Scientist: The target is a glycosyltransferase family 2 protein from Corallococcus carmarthensis.

Its sequence is: MSNPTPKRPRVSVVIPAFNVERYLGAALASALGQTVEDVEVVVVDDGSTDGTVAVARGQGDARVRVFENERNQGPARTRNVAIEQARGEWIAILDADDWWKQDRLERLLGNRPANDVP

The starting nanobody, numbered sequentially along its chain, is: QVQLQESGGGLVQAGGSLRLSCKASGIILSDVVTTWYRQAPGKERELVALILPNGRTRTVDSVKGRFTISRDNVQNTVYLEMNNLKPEDTAVYYCNALRMKLKQDYWGQGTQVTVSS

A model of the two together, with the target as the first chain:
Amino acid sequence: MSNPTPKRPRVSVVIPAFNVERYLGAALASALGQTVEDVEVVVVDDGSTDGTVAVARGQGDARVRVFENERNQGPARTRNVAIEQARGEWIAILDADDWWKQDRLERLLGNRPANDVP
Amino acid sequence: QVQLQESGGGLVQAGGSLRLSCKASGIILSDVVTTWYRQAPGKERELVALILPNGRTRTVDSVKGRFTISRDNVQNTVYLEMNNLKPEDTAVYYCNALRMKLKQDYWGQGTQVTVSS
């Protein structure tokens, strides 16, 4: 029996976004600049009417995947859409109006108990 | 009182270079997200480049390889170095300083960049 291909990202950074053109650039820069490099960034736009989608699509980084709701569904549904699209082993949620220090994911993954209970 | 003063704009031939400066007072630029925006006549304002407090930068795809953002913490100044300028880069360029946690931002007055063909 052959082993499956292990090409899923280690972490999916999930960013639900609605009318956050002023903040999203910084959020994306911080997620893409993590010391944990094996990431994908999943942006789900919740029907924004400002430049939010343009910011998300303008990054020029293949790790960014952008999805758009047809209309505003609210933050909880938008987060759930992003989780459904995520392909990573782990999911980390980044609010579109926040940013992380560059070792945020490294610290979170390093703080897991070494002897996880199955 | 927070002030952002842009300078360095002007008229330049296509293929030329300009360096914009955004000097701040009343705010420490290494504590905030600093972003250059531009707005061409009749167009929406668009993000061009940003620098995070930790010094990480991003530039949008349309200017990647031609524009570089940087920060001098001693001078409390953020720069936009623009090379290989094209007529479509013609716009008013604005500096924005954003305290993300407080959702407070501050804008400079803008500096005109005009690129002739």

Colleague: All the structures and binding outcomes we discuss are computed predictions, not measurements.

Scientist: The first step is P to V at position 53, in CDR2, where the proline rests against the target's W99. Does that weaken or strengthen the binder's grip?

Colleague: It greatly weakens the predicted grip. Valine finds no lasting contact, and the binder's L50 loses touch with target A26. Proline may both fit the tryptophan and hold the loop in shape.

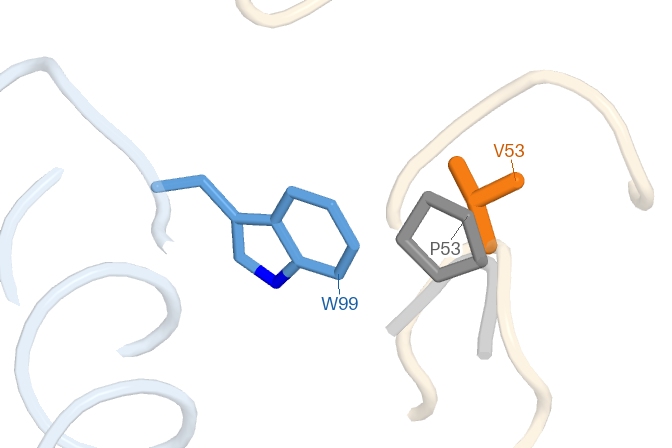
P to V at position 53 beside target W99, with the old side chain gray, the new one orange and the target blue. Only one of the repeated predictions is pictured each time, with dashes for its possible hydrogen bonds; the text goes by what most predictions agree on, which may be fewer bonds.

Scientist: In CDR3, the binder's D105 forms a salt bridge with target R22. Would D to Q at position 105 be a gain or a loss?

Colleague: A large predicted loss. Glutamine still touches R22 but cannot form a salt bridge, which suggests that the negative charge matters.

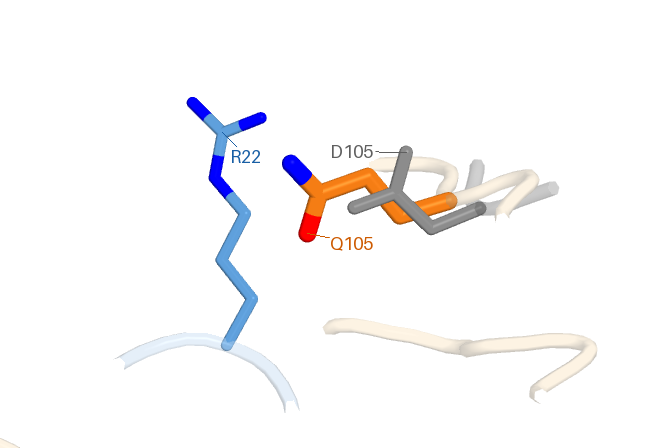
D to Q at position 105, with target R22.

Scientist: Does D to R at position 105, reversing the charge that pairs with target R22, outperform the parent sequence?

Colleague: No, it is predicted to underperform badly. The binder can no longer be placed reliably, plausibly because repulsion between arginines replaces an attraction. The aspartate stays.

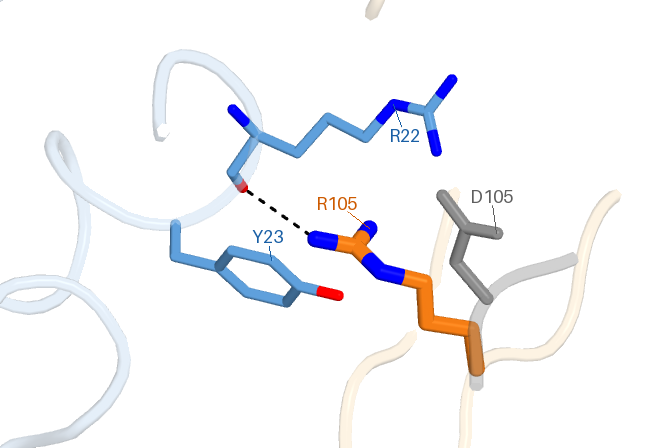
D to R at position 105, with target R22 and Y23.

Scientist: The binder's L98, also in CDR3, lies against target Y23. Does L to Y at position 98 loosen or tighten the grip?

Colleague: It loosens the modelled grip sharply, leaving no dependable binding arrangement. A rigid ring with a hydroxyl may fit poorly where leucine sits.

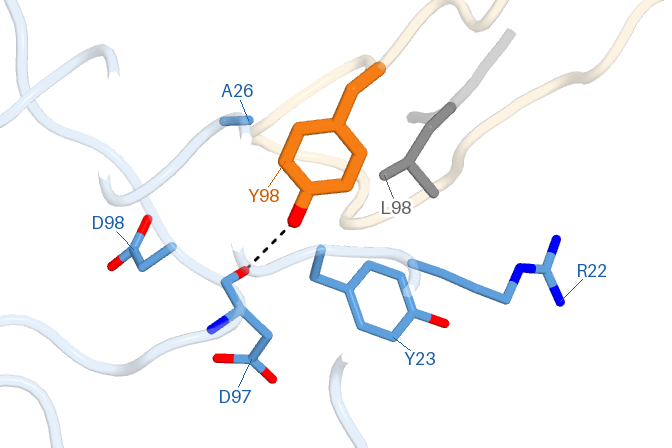
L to Y at position 98, with target R22, Y23, A26, D97 and D98.

Scientist: And is L to H at position 98, at that same contact with target Y23, a gain or a loss?

Colleague: A large loss in predicted binding, again with the binder's placement uncertain. Polar histidine probably cannot reproduce leucine's hydrophobic fit. The starting design remains the parent sequence.

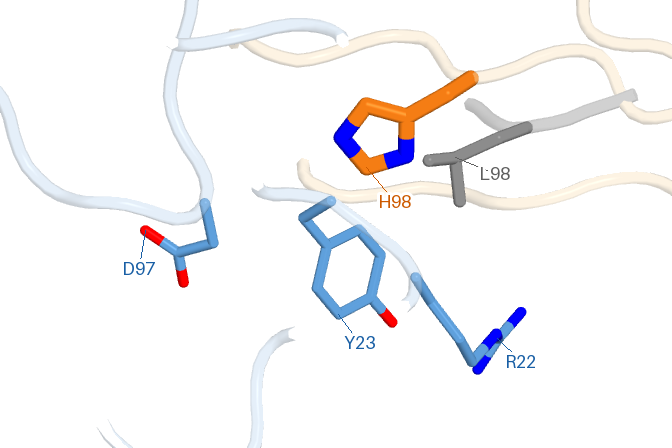
L to H at position 98, with target R22, Y23 and D97.

Scientist: In CDR2, R58 touches the target's A29, hydrogen-bonds to its Q59 backbone and forms a salt bridge with its D61. Does R to Q at position 58 outperform the parent sequence?

Colleague: Yes, it is predicted to, and it becomes the new parent sequence. Glutamine keeps only the A29 contact, while the binder's K103 gains a backbone hydrogen bond with target R22. The salt bridge appears dispensable, though the local contacts don't explain the improvement.

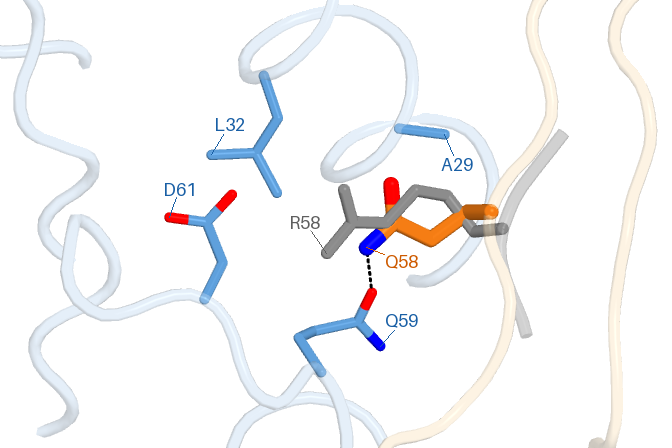
R to Q at position 58, with target A29, L32, Q59 and D61.

Scientist: Back at the leucine against target Y23, does L to I at position 98 weaken or strengthen the grip?

Colleague: It weakens it in the prediction. Isoleucine still meets Y23, but the binder's N54 loses its contact with target W99, and K103 loses its new hydrogen bond. Branching nearer the backbone may nudge the loops out of place.

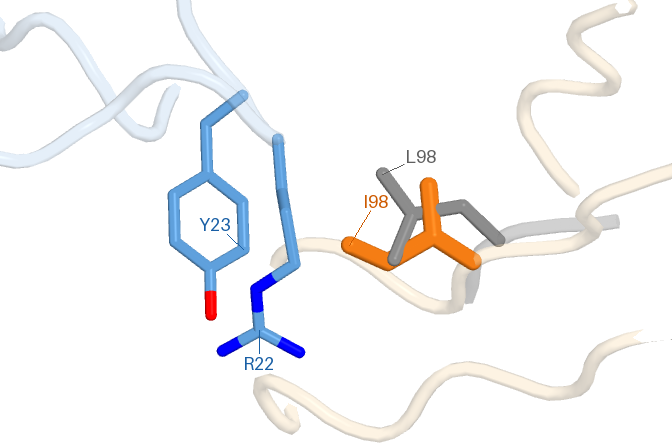
L to I at position 98, with target R22 and Y23.

Scientist: The next step combines L to S at position 50, L to M at position 52 and R to Y at position 56, all in CDR2. L50 touches target G25, L52 touches target A26, A29, S30 and W99, and R56 touches target G33. Gain or loss?

Colleague: A large computed loss, and the binder shifts. Serine makes no stable contact. Methionine meets target G25, A26 and A29, while tyrosine meets target A29, L32 and G33 and hydrogen-bonds to the L32 backbone.

The binder's L98 now reaches target R22, but its V33 and Q58 leave target A26 and A29, and its framework D61 loses a backbone hydrogen bond with target G58. The new contacts apparently cannot make up for the old seating, though no single substitution can be blamed.

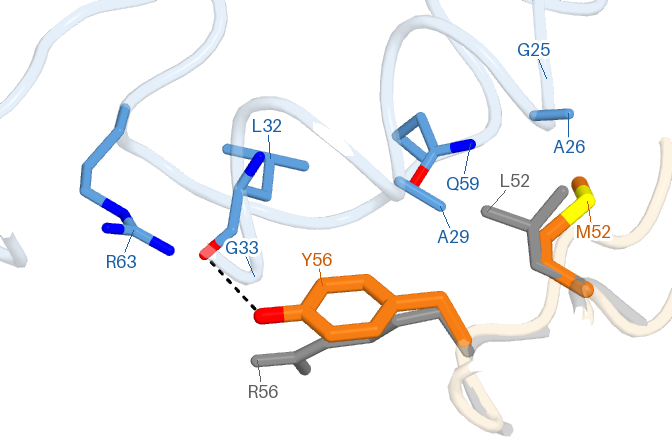
L to M at position 52 and R to Y at position 56, with the old binder laid onto the new pose near target G25, A26, A29, L32 and G33.

Scientist: Take just L to T at position 52, replacing the leucine that spans target A26, A29, S30 and W99. Does that beat the parent sequence?

Colleague: No, it is predicted to fall far short, with no trustworthy placement on the target. Threonine is probably too short and polar to bridge the helix and the tryptophan.

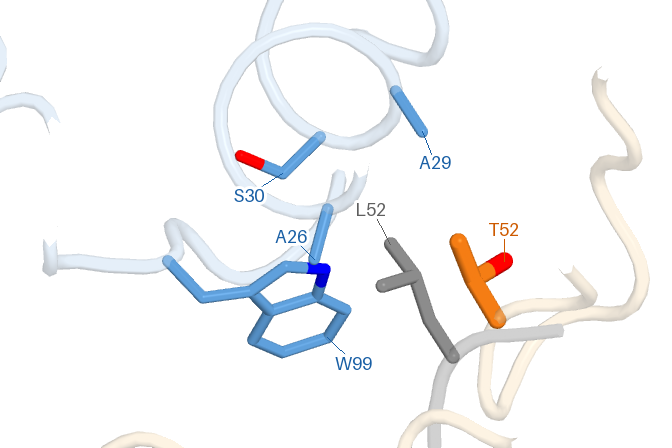
L to T at position 52, with target A26, A29, S30 and W99.

Scientist: Nearby in CDR2, N54 leans on target W99. What does N to S at position 54 do to the grip?

Colleague: It weakens the predicted grip. Serine holds no steady contact, the binder's L52 also loses W99, and K103 loses its hydrogen bond with target R22. Asparagine's extra reach may help seat the loop.

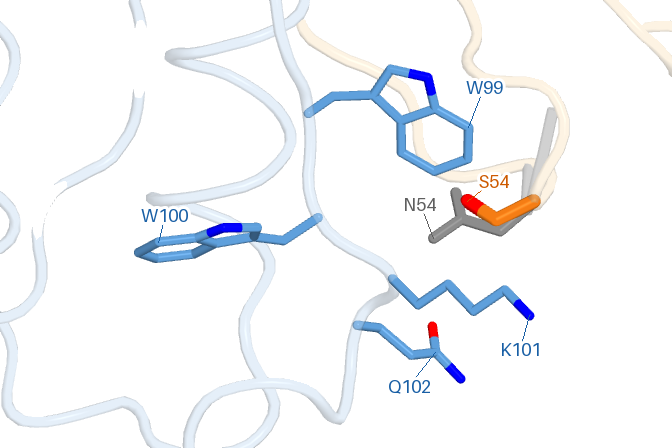
N to S at position 54, with target W99, W100, K101 and Q102.

Scientist: Now V to W at position 33, N to Q at position 54 and M to K at position 100 come together. V33, in CDR1, touches target A26, and N54 touches target W99. M100, in CDR3, sits among target Y23, A26, D97, D98 and W99. Is this a gain or a loss?

Colleague: A large predicted loss, with no reliable complex. Tryptophan could crowd the helix, and lysine could bury a charge between aromatic rings, but the effects cannot be separated. The parent sequence still carries only Q58 as a change.

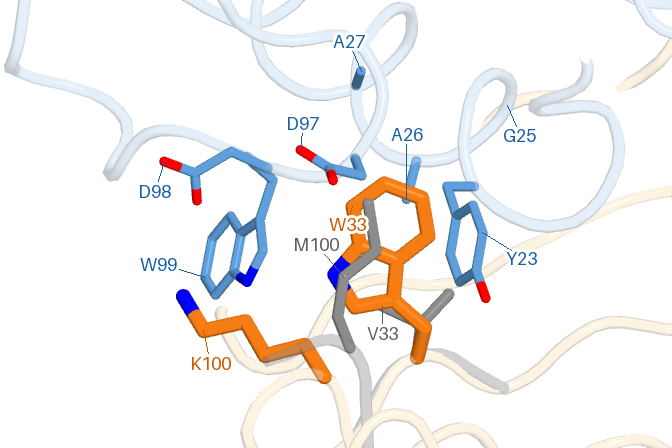
M to K at position 100 and V to W at position 33, laid onto the earlier design's pose near target Y23, A26, D97, D98 and W99.

Scientist: The binder's R56 lies against G33 in the target helix. Does R to V at position 56 outperform the parent sequence?

Colleague: Yes, its predicted binding is better, and the substitution is carried forward. Valine touches target A29 and Q102 instead of G33. A compact nonpolar side chain may nestle against the helix more easily than a long charged one.

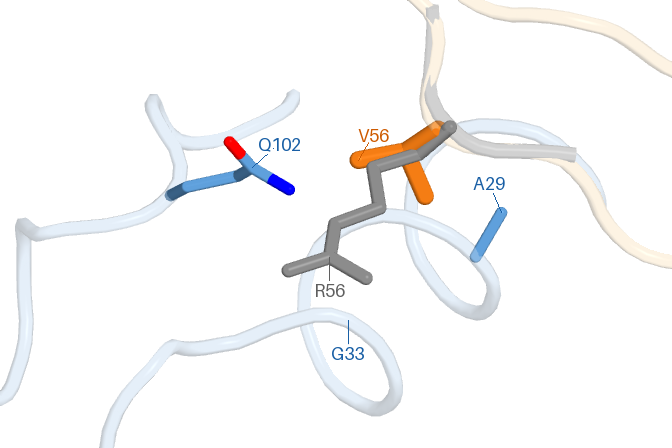
R to V at position 56, with target A29, G33 and Q102.

Scientist: D31, in CDR1, has no persistent contact with the target. Does D to E at position 31 weaken or strengthen the grip?

Colleague: Neither, the modelled grip is essentially unchanged. Glutamate also finds no partner, so its extra length seems irrelevant. It is not kept.

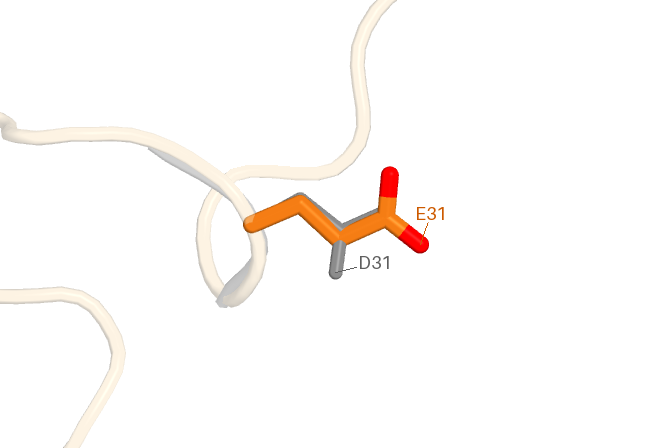
D to E at position 31, with no target residue close enough to draw.

Scientist: Next come Q to L at position 58, L to T at position 102 and Q to R at position 104. The binder's Q58 now touches target A29 and Q59, hydrogen-bonding to the latter. In CDR3, L102 has no stable contact and Q104 only grazes target R22. Gain or loss?

Colleague: A predicted gain, and all three enter the parent sequence. Leucine gives up the hydrogen bond but touches target L28 as well as A29 and Q59. Neither T102 nor R104 engages the target steadily. Hydrophobic contact at 58 is therefore a plausible cause, although this step does not isolate it.

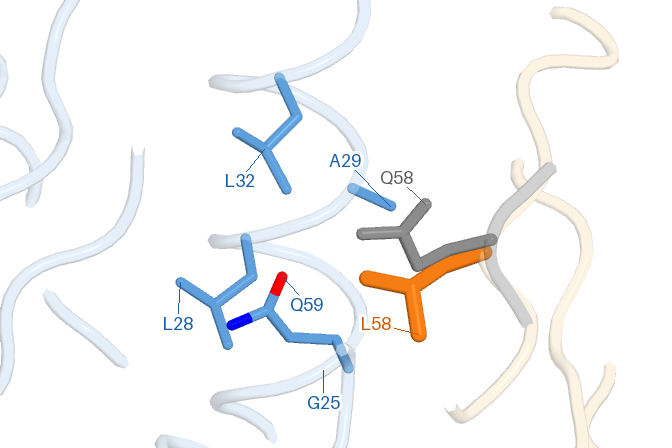
Q to L at position 58, with target G25, L28, A29, L32 and Q59.

Scientist: Consider D to E at position 31, T to I at position 102 and R to E at position 104, all binder sites without lasting target contacts. Does that variant outperform the parent sequence?

Colleague: No, predicted performance is on par, so the parent sequence stays. The new side chains also remain unengaged, which probably explains why even a charge reversal is tolerated.

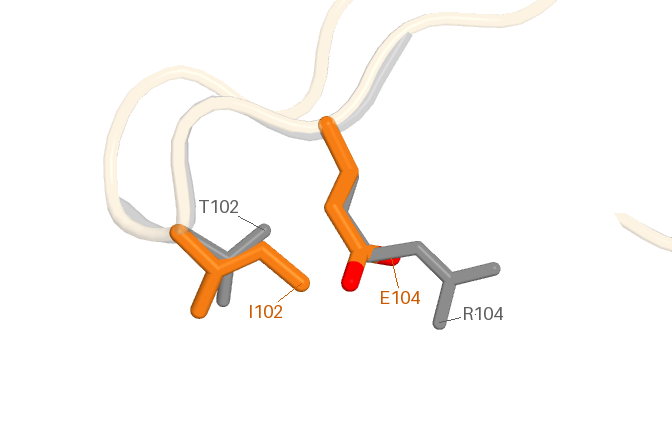
R to E at position 104 and T to I at position 102, with no target residue close enough to draw.

Scientist: The binder's L98 still rests on target Y23. Does L to W at position 98 weaken or strengthen the grip?

Colleague: It weakens the computed grip. Tryptophan keeps the Y23 contact, but the binder's M100 loses target Y23 and A26, and K103 loses its hydrogen bond with target R22. Since isoleucine also does worse, leucine's shape seems to matter beyond size or hydrophobicity.

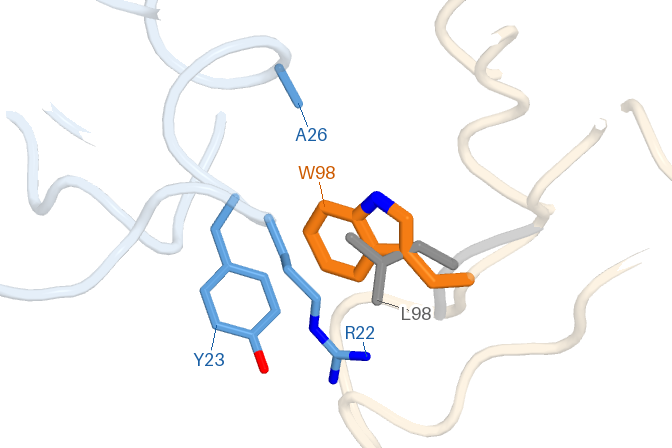
L to W at position 98, with target R22, Y23 and A26.

Scientist: Would M to F at position 100, where the binder's methionine contacts target Y23, A26, D97, D98 and W99, be a gain or a loss?

Colleague: Neither one, as predicted. Phenylalanine reaches the same residues, suggesting that the site accepts another large hydrophobic side chain. Methionine is retained.

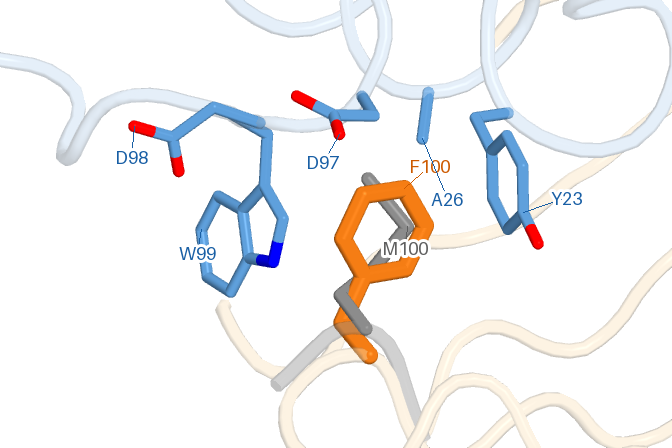
M to F at position 100, with target Y23, A26, D97, D98 and W99.

Scientist: Which design comes out best overall?

Colleague: The one carrying V56, L58, T102 and R104. It is predicted to bind far better than the start, with a confidently modelled interface.

Its sequence is: QVQLQESGGGLVQAGGSLRLSCKASGIILSDVVTTWYRQAPGKERELVALILPNGVTLTVDSVKGRFTISRDNVQNTVYLEMNNLKPEDTAVYYCNALRMKTKRDYWGQGTQVTVSS

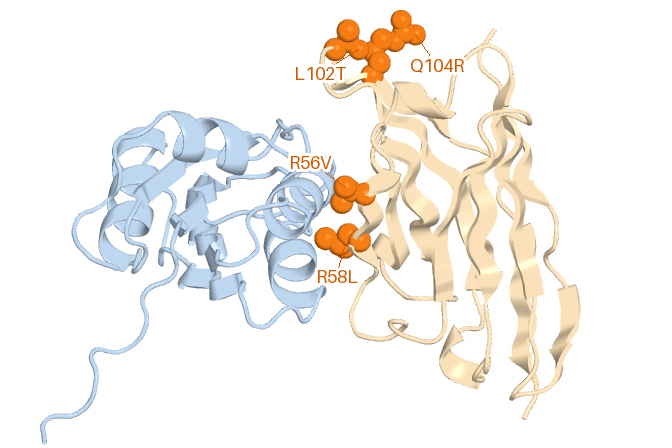
The whole final complex, with the target pale blue, the binder pale orange and the side chains that differ from the start as orange spheres.

Scientist: So what does this target want from a binder?

Colleague: The predictions favor nonpolar CDR2 side chains against the target helix around A26 and A29: leucine at 52, compact valine at 56 and probably leucine at 58. The binder's V33 and L50 also meet this helix, though neither is changed alone. Against target W99, they favor keeping P53 and N54.

In CDR3, they favor leucine at 98 against target Y23, methionine or phenylalanine at 100, and a negative charge at 105 facing target R22. The binder's K103 forms a salt bridge with target D97, and its backbone hydrogen bond with R22 disappears in several poorer variants.

Binder positions 31, 102 and 104 appear tolerant. The predictions argue against shortening 52 or 54, replacing the proline at 53, reshaping 98, keeping arginine at 56 or 58, and neutralizing or reversing the charge at 105.